A binder for the CS domain of Bombyx mori TDRD12, a putative ATP-dependent RNA helicase, has to reconcile several kinds of chemistry. The site combines a strand edge offering backbone hydrogen bonds, a polar turn, exposed hydrophobic side chains and scattered lysines.

The target sequence is: LSKPKICWSQNKNTVKLKILIAGIEDYKLKIEDRAVAFSANHCDVEYGFKLELYGVVDVNKSRHSNKGQYVLVTMTKLMCRNWLALT

The starting design, a 73-residue minibinder, is: GNQGVLRFSAADYLGEKASTPEEAEKAMVEDMNEVVSELRKRGKIVRVLPAEDGYPEFLDEDDKYAYVVEVLN

Folding the sequences together gives this model.
């Protein structure tokens, strides 16, 4: 099971996660209160990961989309403060 | 932990509190410095790089002013 490269960024209200898989057509992404899980089969490679997040997110205000060069996950923080780590 | 690369980008700060790119960059830098300071207080060795100098594969058109924060320990 391959892990794609990821980066993340934030402000006090929002965490953005970029998952670097270009040209992906299908993927599964699940956002929970304190976890995010990703899986996909792309070019005969099986990708996946699950992260236990540093803080709690509001699932109903969180979203994701395919941007072509990466999958963008935008999560709204429940507590408006900076995270010191992703997990 | 097994986390991805931490970035701070001015684009994440445009909005209610920063209506210009200059305000957004200042707000971003203030938050970045606060996080770096807290990490160092906790004994972390932290390096800050312009994103284009260390991790160009994460750049896109929306990340004109961005930094990477690396924890080395």
């Amino acid at each position: 099971l391959s892990k794609p490269k990821i980066c993340w960024s934030q402000n006090k209200n929002t965490v953005k996660l970029k998952i670097l898989i270009a040209g992906i057509e299908d993927y599964k992404l699940k956002i929970e209160d304190r976890a995010v899980a990703f899986s996909a089969n792309h070019c005969d490679v099986e990708y996946g990961f699950k992260l236990e997040l540093y803080g709690v997110v509001d699932v109903n205000k969180s979203r994701h989309s395919n941007k072509g060069q990466y999958v963008l996950v935008t999560m709204t923080k429940l507590m408006c403060r900076n995270w010191l780590a992703l997990t | 932990g097994n986390q991805g690369v931490l970035r701070f980008s001015a684009a994440d700060y445009l909005g209610e509190k920063a209506s210009t790119p200059e305000e957004a960059e200042k707000a971003m830098v203030e938050d970045m410095n606060e996080v770096v300071s807290e990490l160092r207080k906790r004994g972390k060795i932290v390096r800050v790089l312009p994103a284009e100098d260390g991790y160009p594969e994460f750049l896109d058109e929306d990340d004109k002013y961005a930094y990477v924060v690396e924890v080395l320990n």

The binder's first strand pairs with target Ile6 and Trp8, the following loop meets target Ser9 to Asn11, and its first helix lies against target Asn82 and Leu84. Each variant makes substitutions in the current lead, initially this starting design. All structures and outcomes here come from structure prediction, not from an assay.

## Variant 1: Glu34Ser + Phe58Lys

In the binder's helix, Glu34 hydrogen-bonds to target Asn82, while loop residue Phe58 rests on target Lys5, Ile6, Cys7 and Leu20. Given these substitutions, the model expects greatly diminished binding. Neither new residue keeps a steady contact, and the binder sits differently. Putting a cation in place of a ring, on a hydrophobic patch bordered by lysine, is a plausible cause, although the lost hydrogen bond may contribute.

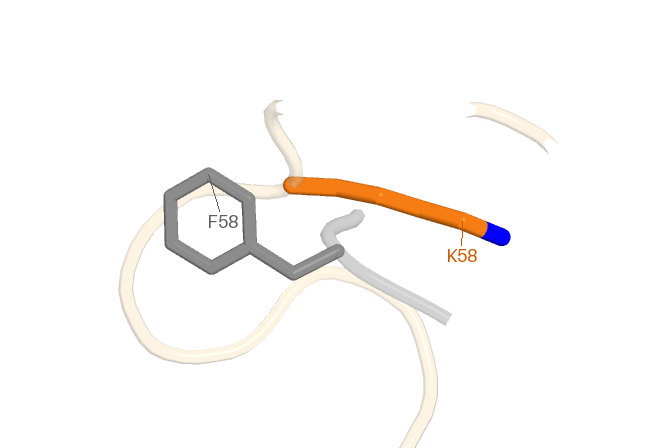
Phe58Lys, with the old binder overlaid on the new pose, shows the old side chain in gray and the new in orange; target residues, blue in other close-ups, are too distant to draw. Here and below, any dashes link polar atoms that lie close in one sampled model; the text counts only contacts that most of the models share.

## Variant 2: Gln3Leu + Phe8Gln + Tyr13Leu

Binder Gln3 grazes target Leu86 and Thr87, and strand residue Phe8 covers target Gln10. Loop residue Tyr13 hydrogen-bonds to the backbone of that glutamine and leans on target Asn11. According to the structural model, the combination sharply decreases binding. No reliable arrangement emerges, so the loss of aromatic cover near the turn is only a tentative explanation.

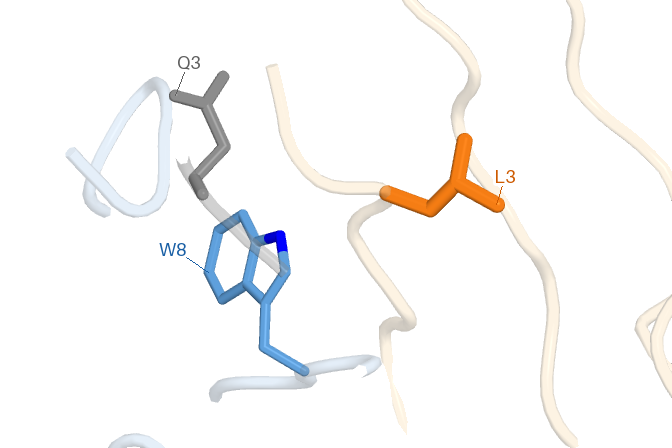
Gln3Leu is shown with target Trp8, the old binder overlaid on the new pose.

## Variant 3: Gly4Val + Val35Leu

Gly4, just before the binder's strand, brushes target Ile6 and Trp8, and helical Val35 contacts target Asn82. Within the binder, these changes greatly decrease predicted affinity. Val4 reaches target Leu86 and Leu35 shifts to target Leu84, while binder Glu38 loses that leucine and the strand loses its packing on target Cys7. Added bulk at either position may unsettle the fit.

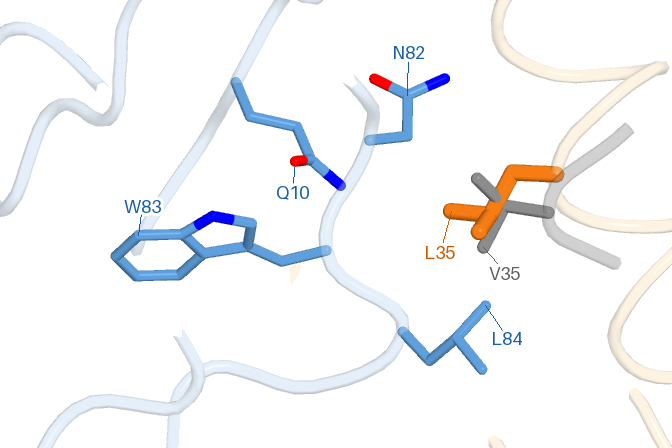
Val35Leu is shown with target Gln10, Asn82, Trp83 and Leu84.

## Variant 4: Arg7Phe + Val29Ile

Strand residue Arg7 touches target Cys7 and pairs with the backbone of target Trp8, its charge close to target Lys18. Helical Val29 has no steady target contact. For predicted binding, the pair is beneficial, and it becomes the current lead. Phe7 preserves the backbone pairing and spreads over target Cys7, Trp8 and Ser9, while Ile29 stays out of contact. Replacing charge repulsion with packing is the likely reason, though neither substitution is tested alone.

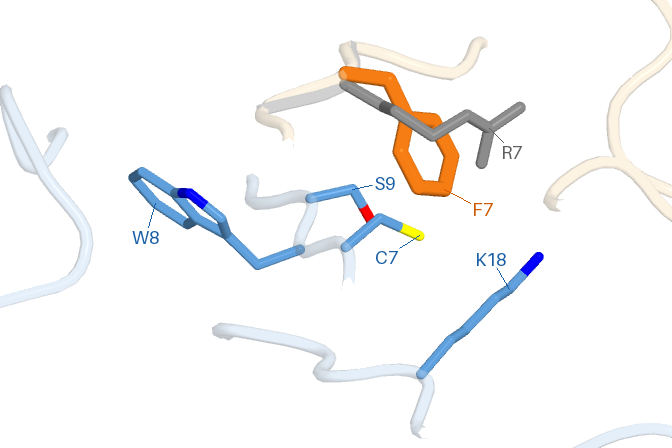
Arg7Phe is shown with target Cys7, Trp8, Ser9 and Lys18.

## Variant 5: Gly4Met + Glu57Leu

Gly4 lies lightly against target Ile6 and Trp8, and loop residue Glu57 forms a salt bridge with target Lys5 and touches target Leu20. The modelled effect is a looser hold. Met4 makes only glancing contacts, while Leu57 lies against target Leu20, Gln69 and Tyr70 and makes a backbone hydrogen bond with target Lys18. These gains may not offset the loss of both the Lys5 bridge and the one between binder Asp63 and target Lys18.

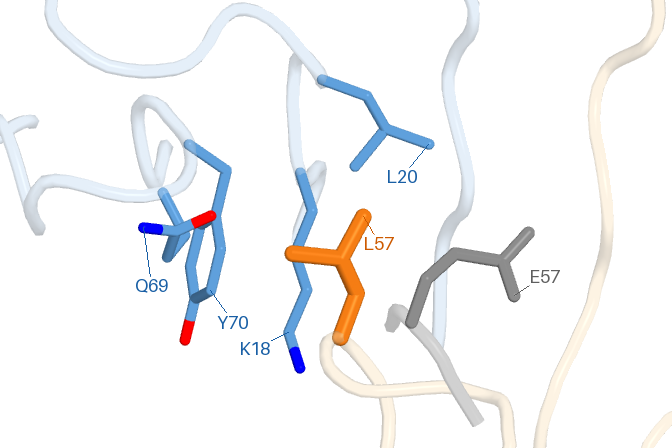
Glu57Leu is shown with target Lys18, Leu20, Gln69 and Tyr70, the old binder overlaid on the new pose.

## Variant 6: Gly4Trp + Leu6Gly

Gly4 scarcely reaches the target, whereas strand residue Leu6 rests on target Trp8. Given both substitutions, the model expects essentially unaltered binding, so the current lead stays. Trp4 settles against target Ile6, Leu51 and Leu86, Gly6 gives up most contact, and binder Tyr13 loses its hydrogen bond. Gains and losses may cancel.

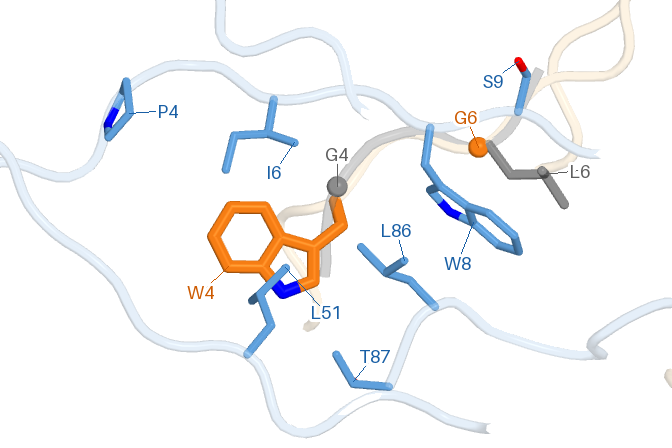
Gly4Trp + Leu6Gly is shown with target residues including Ile6, Trp8, Leu51 and Leu86.

## Variant 7: Leu6Trp + Asp31Leu

Leu6 contacts target Trp8, and helical Asp31 forms a salt bridge with target Lys12 and touches target Asn82. According to the model, the pair leaves binding about the same, and it is not kept. Trp6 adds target Leu84, and Leu31 lies along target Gln10, Asn11, Lys12 and Asn82. The wider packing perhaps compensates for lost salt bridges to target Lys12 and Lys5.

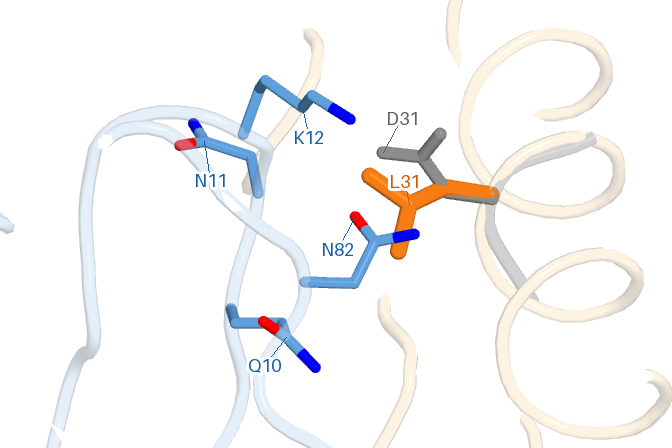
Asp31Leu is shown with target Gln10, Asn11, Lys12 and Asn82.

## Variant 8: Leu6Asn + Lys17Tyr

Leu6 lies on target Trp8, while loop residue Lys17 has no steady partner. These changes increase the binder's predicted affinity, and both enter the current lead. Asn6 retains the Trp8 contact, and Tyr17 rests on target Asn11 and hydrogen-bonds to the backbone of target Asn13. Fuller coverage of the turn may explain the gain, but the two contributions are not separated.

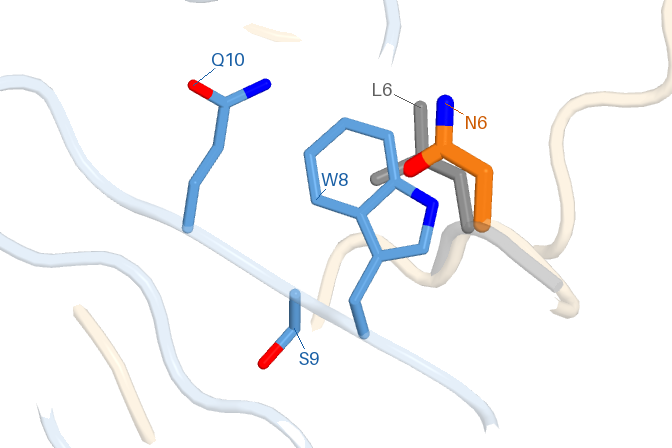
Leu6Asn is shown with target Trp8, Ser9 and Gln10.

## Variant 9: Gly1Ser + Ala18Gly + Glu25Arg

Terminal Gly1 makes a backbone hydrogen bond with target Thr87; Ala18 in the loop and Glu25 in the helix have no steady target contacts. For computed binding, the set is slightly beneficial and is carried forward. None of the new residues engages the target steadily. Binder Glu57 gains packing on target Leu20, but the contacts do not clearly explain the result.

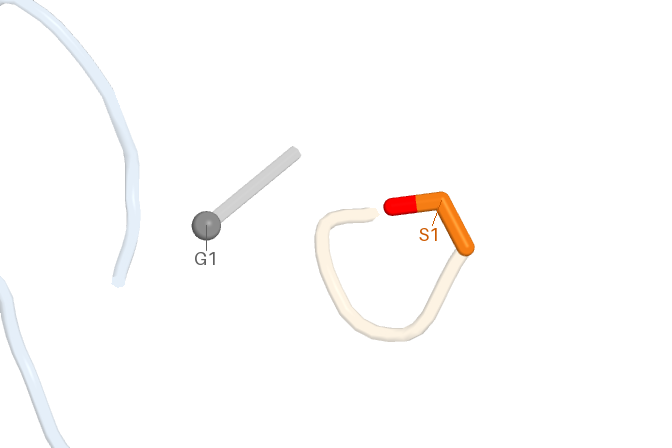
Gly1Ser is shown with the old binder overlaid on the new pose and no target residue near enough to draw.

## Variant 10: Val5Trp + Glu34Asp

Strand residue Val5 pairs with the backbone of target Ile6 and Trp8 and touches target Cys7; Glu34 hydrogen-bonds to target Asn82. The predicted hold is slightly looser. Trp5 keeps the pairing but leans on target Lys5, which binder Phe58 no longer contacts, and Asp34 loses its partner. Crowding by the indole or the shorter reach of aspartate could be responsible.

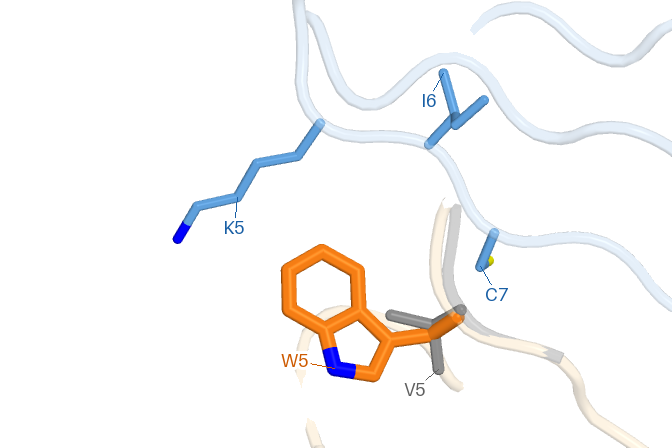
Val5Trp is shown with target Lys5, Ile6 and Cys7.

## Variant 11: Asn2Gly + Gly4Trp + Asn6Ala

Binder Asn2 skims target Lys3 and Leu51, Gly4 skims target Ile6 and Trp8, and Asn6 rests on that tryptophan. Given these substitutions, expected binding is about unaltered, and the current lead stands. Gly2 has no steady contact, Ala6 still meets target Trp8, and Trp4 again covers target Ile6, Leu51 and Leu86. Lost hydrogen bonds, including that between binder Val5 and target Ile6, may offset the packing.

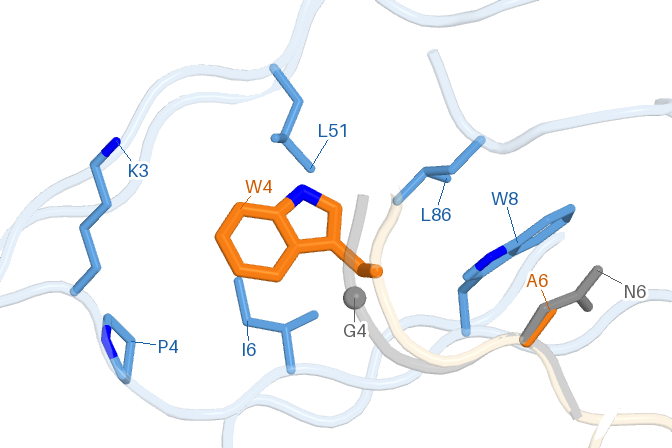
Gly4Trp + Asn6Ala is shown with target residues including Ile6, Trp8, Leu51 and Leu86.

## Variant 12: Tyr13Leu + Asp63Glu

Tyr13 bonds to the backbone of target Gln10 and rests on target Asn11; loop residue Asp63 forms a salt bridge with target Lys18. According to the model, the pair greatly decreases binding. Glu63 keeps the bridge. Leu13 still touches the asparagine but has no hydroxyl to offer, and binder Asp12 and Glu16 also lose hydrogen bonds to the turn. This suggests that tyrosine helps seat the whole loop.

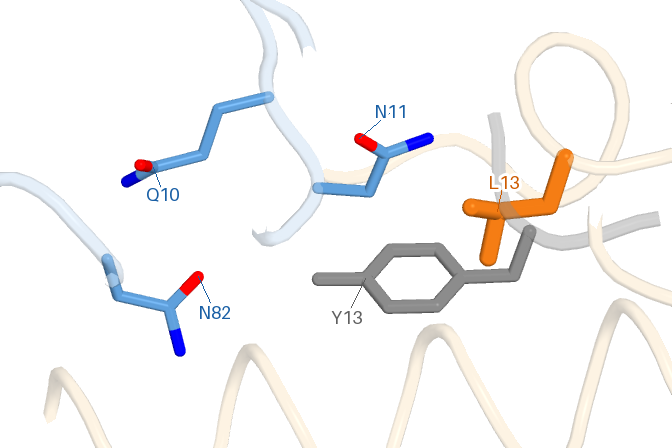
Tyr13Leu is shown with target Gln10, Asn11 and Asn82.

## Variant 13: Asn2Glu + Asn6Ala + Tyr17Lys

Asn2 grazes target Lys3 and Leu51, Asn6 contacts target Trp8, and Tyr17 contacts target Asn11. The changes do not appreciably alter predicted affinity and are not retained. Glu2 remains peripheral, Ala6 keeps its contact, and Lys17 disengages. Either Tyr17 is dispensable here, or gains elsewhere, such as broader packing by binder Phe7, compensate.

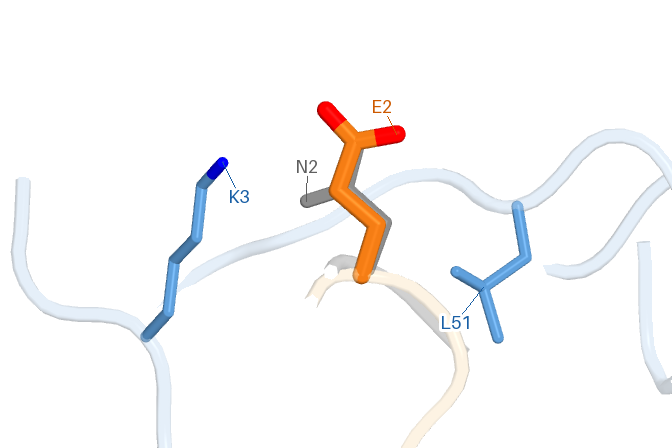
Asn2Glu is shown with target Lys3 and Leu51.

## Variant 14: Gln3Leu + Tyr13Leu

Gln3 now touches and hydrogen-bonds to target Thr87, while Tyr13 engages target Gln10 and Asn11. For modelled binding, the pair is very harmful. Both leucines retain packing but forfeit hydrogen bonds, and binder Glu16 again loses its bonds to target Asn11 and Asn13. The recurring pattern points toward Tyr13Leu, although it always comes with other substitutions.

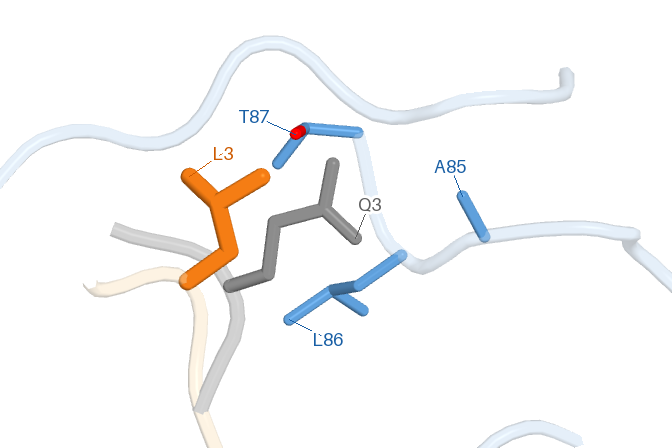
Gln3Leu is shown with target Ala85, Leu86 and Thr87.

## Variant 15: Asn2Tyr + Asn6Phe + Asp31Leu

Asn2 brushes target Lys3 and Leu51, Asn6 meets target Trp8, and Asp31 pairs with target Lys12 beside target Asn82. The computed hold is far looser, and the model cannot place the binder with confidence. Since variant 7 tolerates Asp31Leu with an aromatic residue at position 6, the cause may be Tyr2 or this particular combination; there are no dependable contacts to decide.

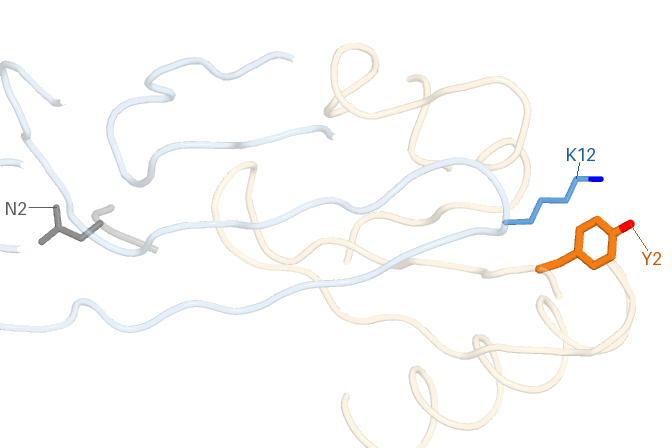
Asn2Tyr is shown with target Lys12, the old binder overlaid on the new pose.

## Variant 16: Asn6Gln + Tyr17Lys

Asn6 lies against target Trp8, and Tyr17 against target Asn11. Given this pair, the model expects diminished binding. Gln6 maintains its contact, but Lys17 now sits near target Lys12, and binder Glu16 loses its bond to target Asn11. Repulsion between the lysines, not seen in variant 13, may explain the different outcome.

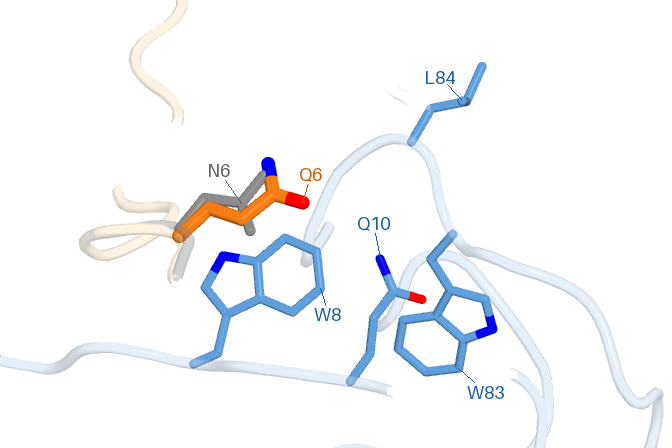
Asn6Gln is shown with target Trp8, Gln10, Trp83 and Leu84.

## Variant 17: Gln3Ser + Gly4Leu + Val5Phe

Gln3 bonds to target Thr87, Gly4 grazes target Ile6 and Trp8, and Val5 pairs with their backbone. According to the model, the set leaves binding largely unaffected, and it is not adopted. Ser3 extends the backbone pairing, Leu4 contacts target Ile6, Trp8 and Leu86, and Phe5 covers target Lys5 and Cys7. Binder Glu57 and Phe58 lose contacts, possibly cancelling these gains.

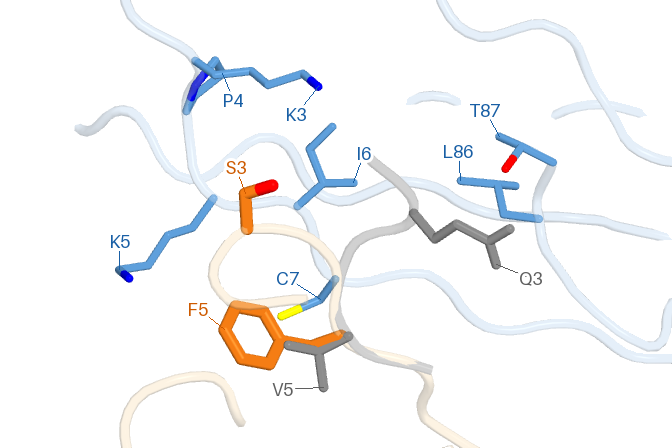
Gln3Ser + Val5Phe is shown with target residues including Lys5, Ile6, Cys7 and Thr87.

## Variant 18: Asn6Gln + Asp12Asn

Asn6 touches target Trp8; loop residue Asp12 hydrogen-bonds to target Ser9 and Asn11 and forms a salt bridge with target Lys16. These changes scarcely alter predicted affinity, and the current lead remains. Gln6 adds a hydrogen bond to target Gln10, and Asn12 keeps the same partners through hydrogen bonds alone. Polar geometry may matter more than charge at position 12.

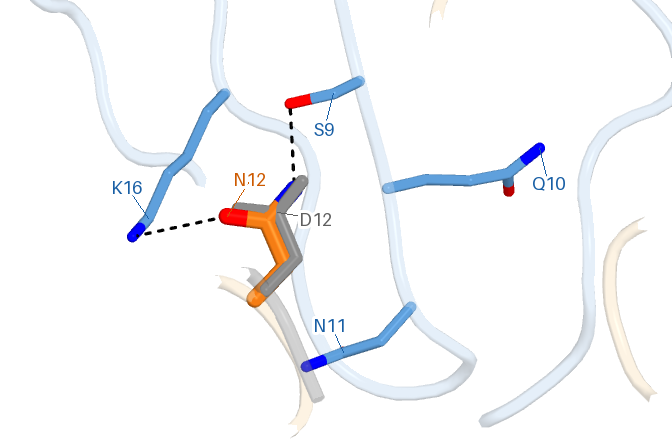
Asp12Asn is shown with target Ser9, Gln10, Asn11 and Lys16.

## The resulting design

The best design is variant 9, which accumulates Gly1Ser + Leu6Asn + Arg7Phe + Lys17Tyr + Ala18Gly + Glu25Arg + Val29Ile. It is predicted to bind far better than the starting design, with a confidently modelled interface.

Its sequence is: SNQGVNFFSAADYLGEYGSTPEEARKAMIEDMNEVVSELRKRGKIVRVLPAEDGYPEFLDEDDKYAYVVEVLN

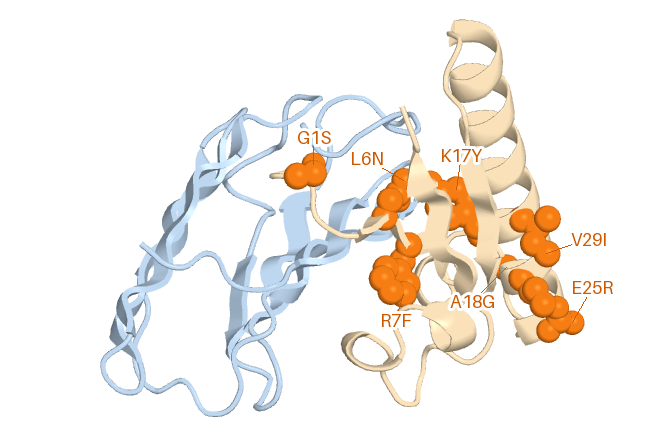
The whole complex shows the target in pale blue and the binder in pale orange, with side chains that differ from the start as orange spheres.

The predictions favor a binder strand paired with target Ile6 and Trp8 through positions 5 and 7, with phenylalanine rather than arginine at 7, near target Lys18. At the target's turn they favor Tyr13, which offers both a ring and a hydroxyl, supported by Phe8 and a hydrogen-bonding aspartate or asparagine at 12. Tyrosine at 17 appears useful but not essential.

On the flanks, the favored binder keeps Phe58 over target Cys7 and Leu20, acidic residues facing the target's lysines, and Glu34 and Val35 against the target loop around Asn82. Binder positions 4 and 6 accept varied side chains in some combinations, but extra bulk there brings no clear predicted gain.

The predictions argue most consistently against leucine at 13. Lysine at 58, leucine at 35 or 57, and shorter side chains at 34 also accompany predicted losses, though none is tested alone. Throughout, new hydrophobic contact seems to help little when it displaces existing packing or polar bonds.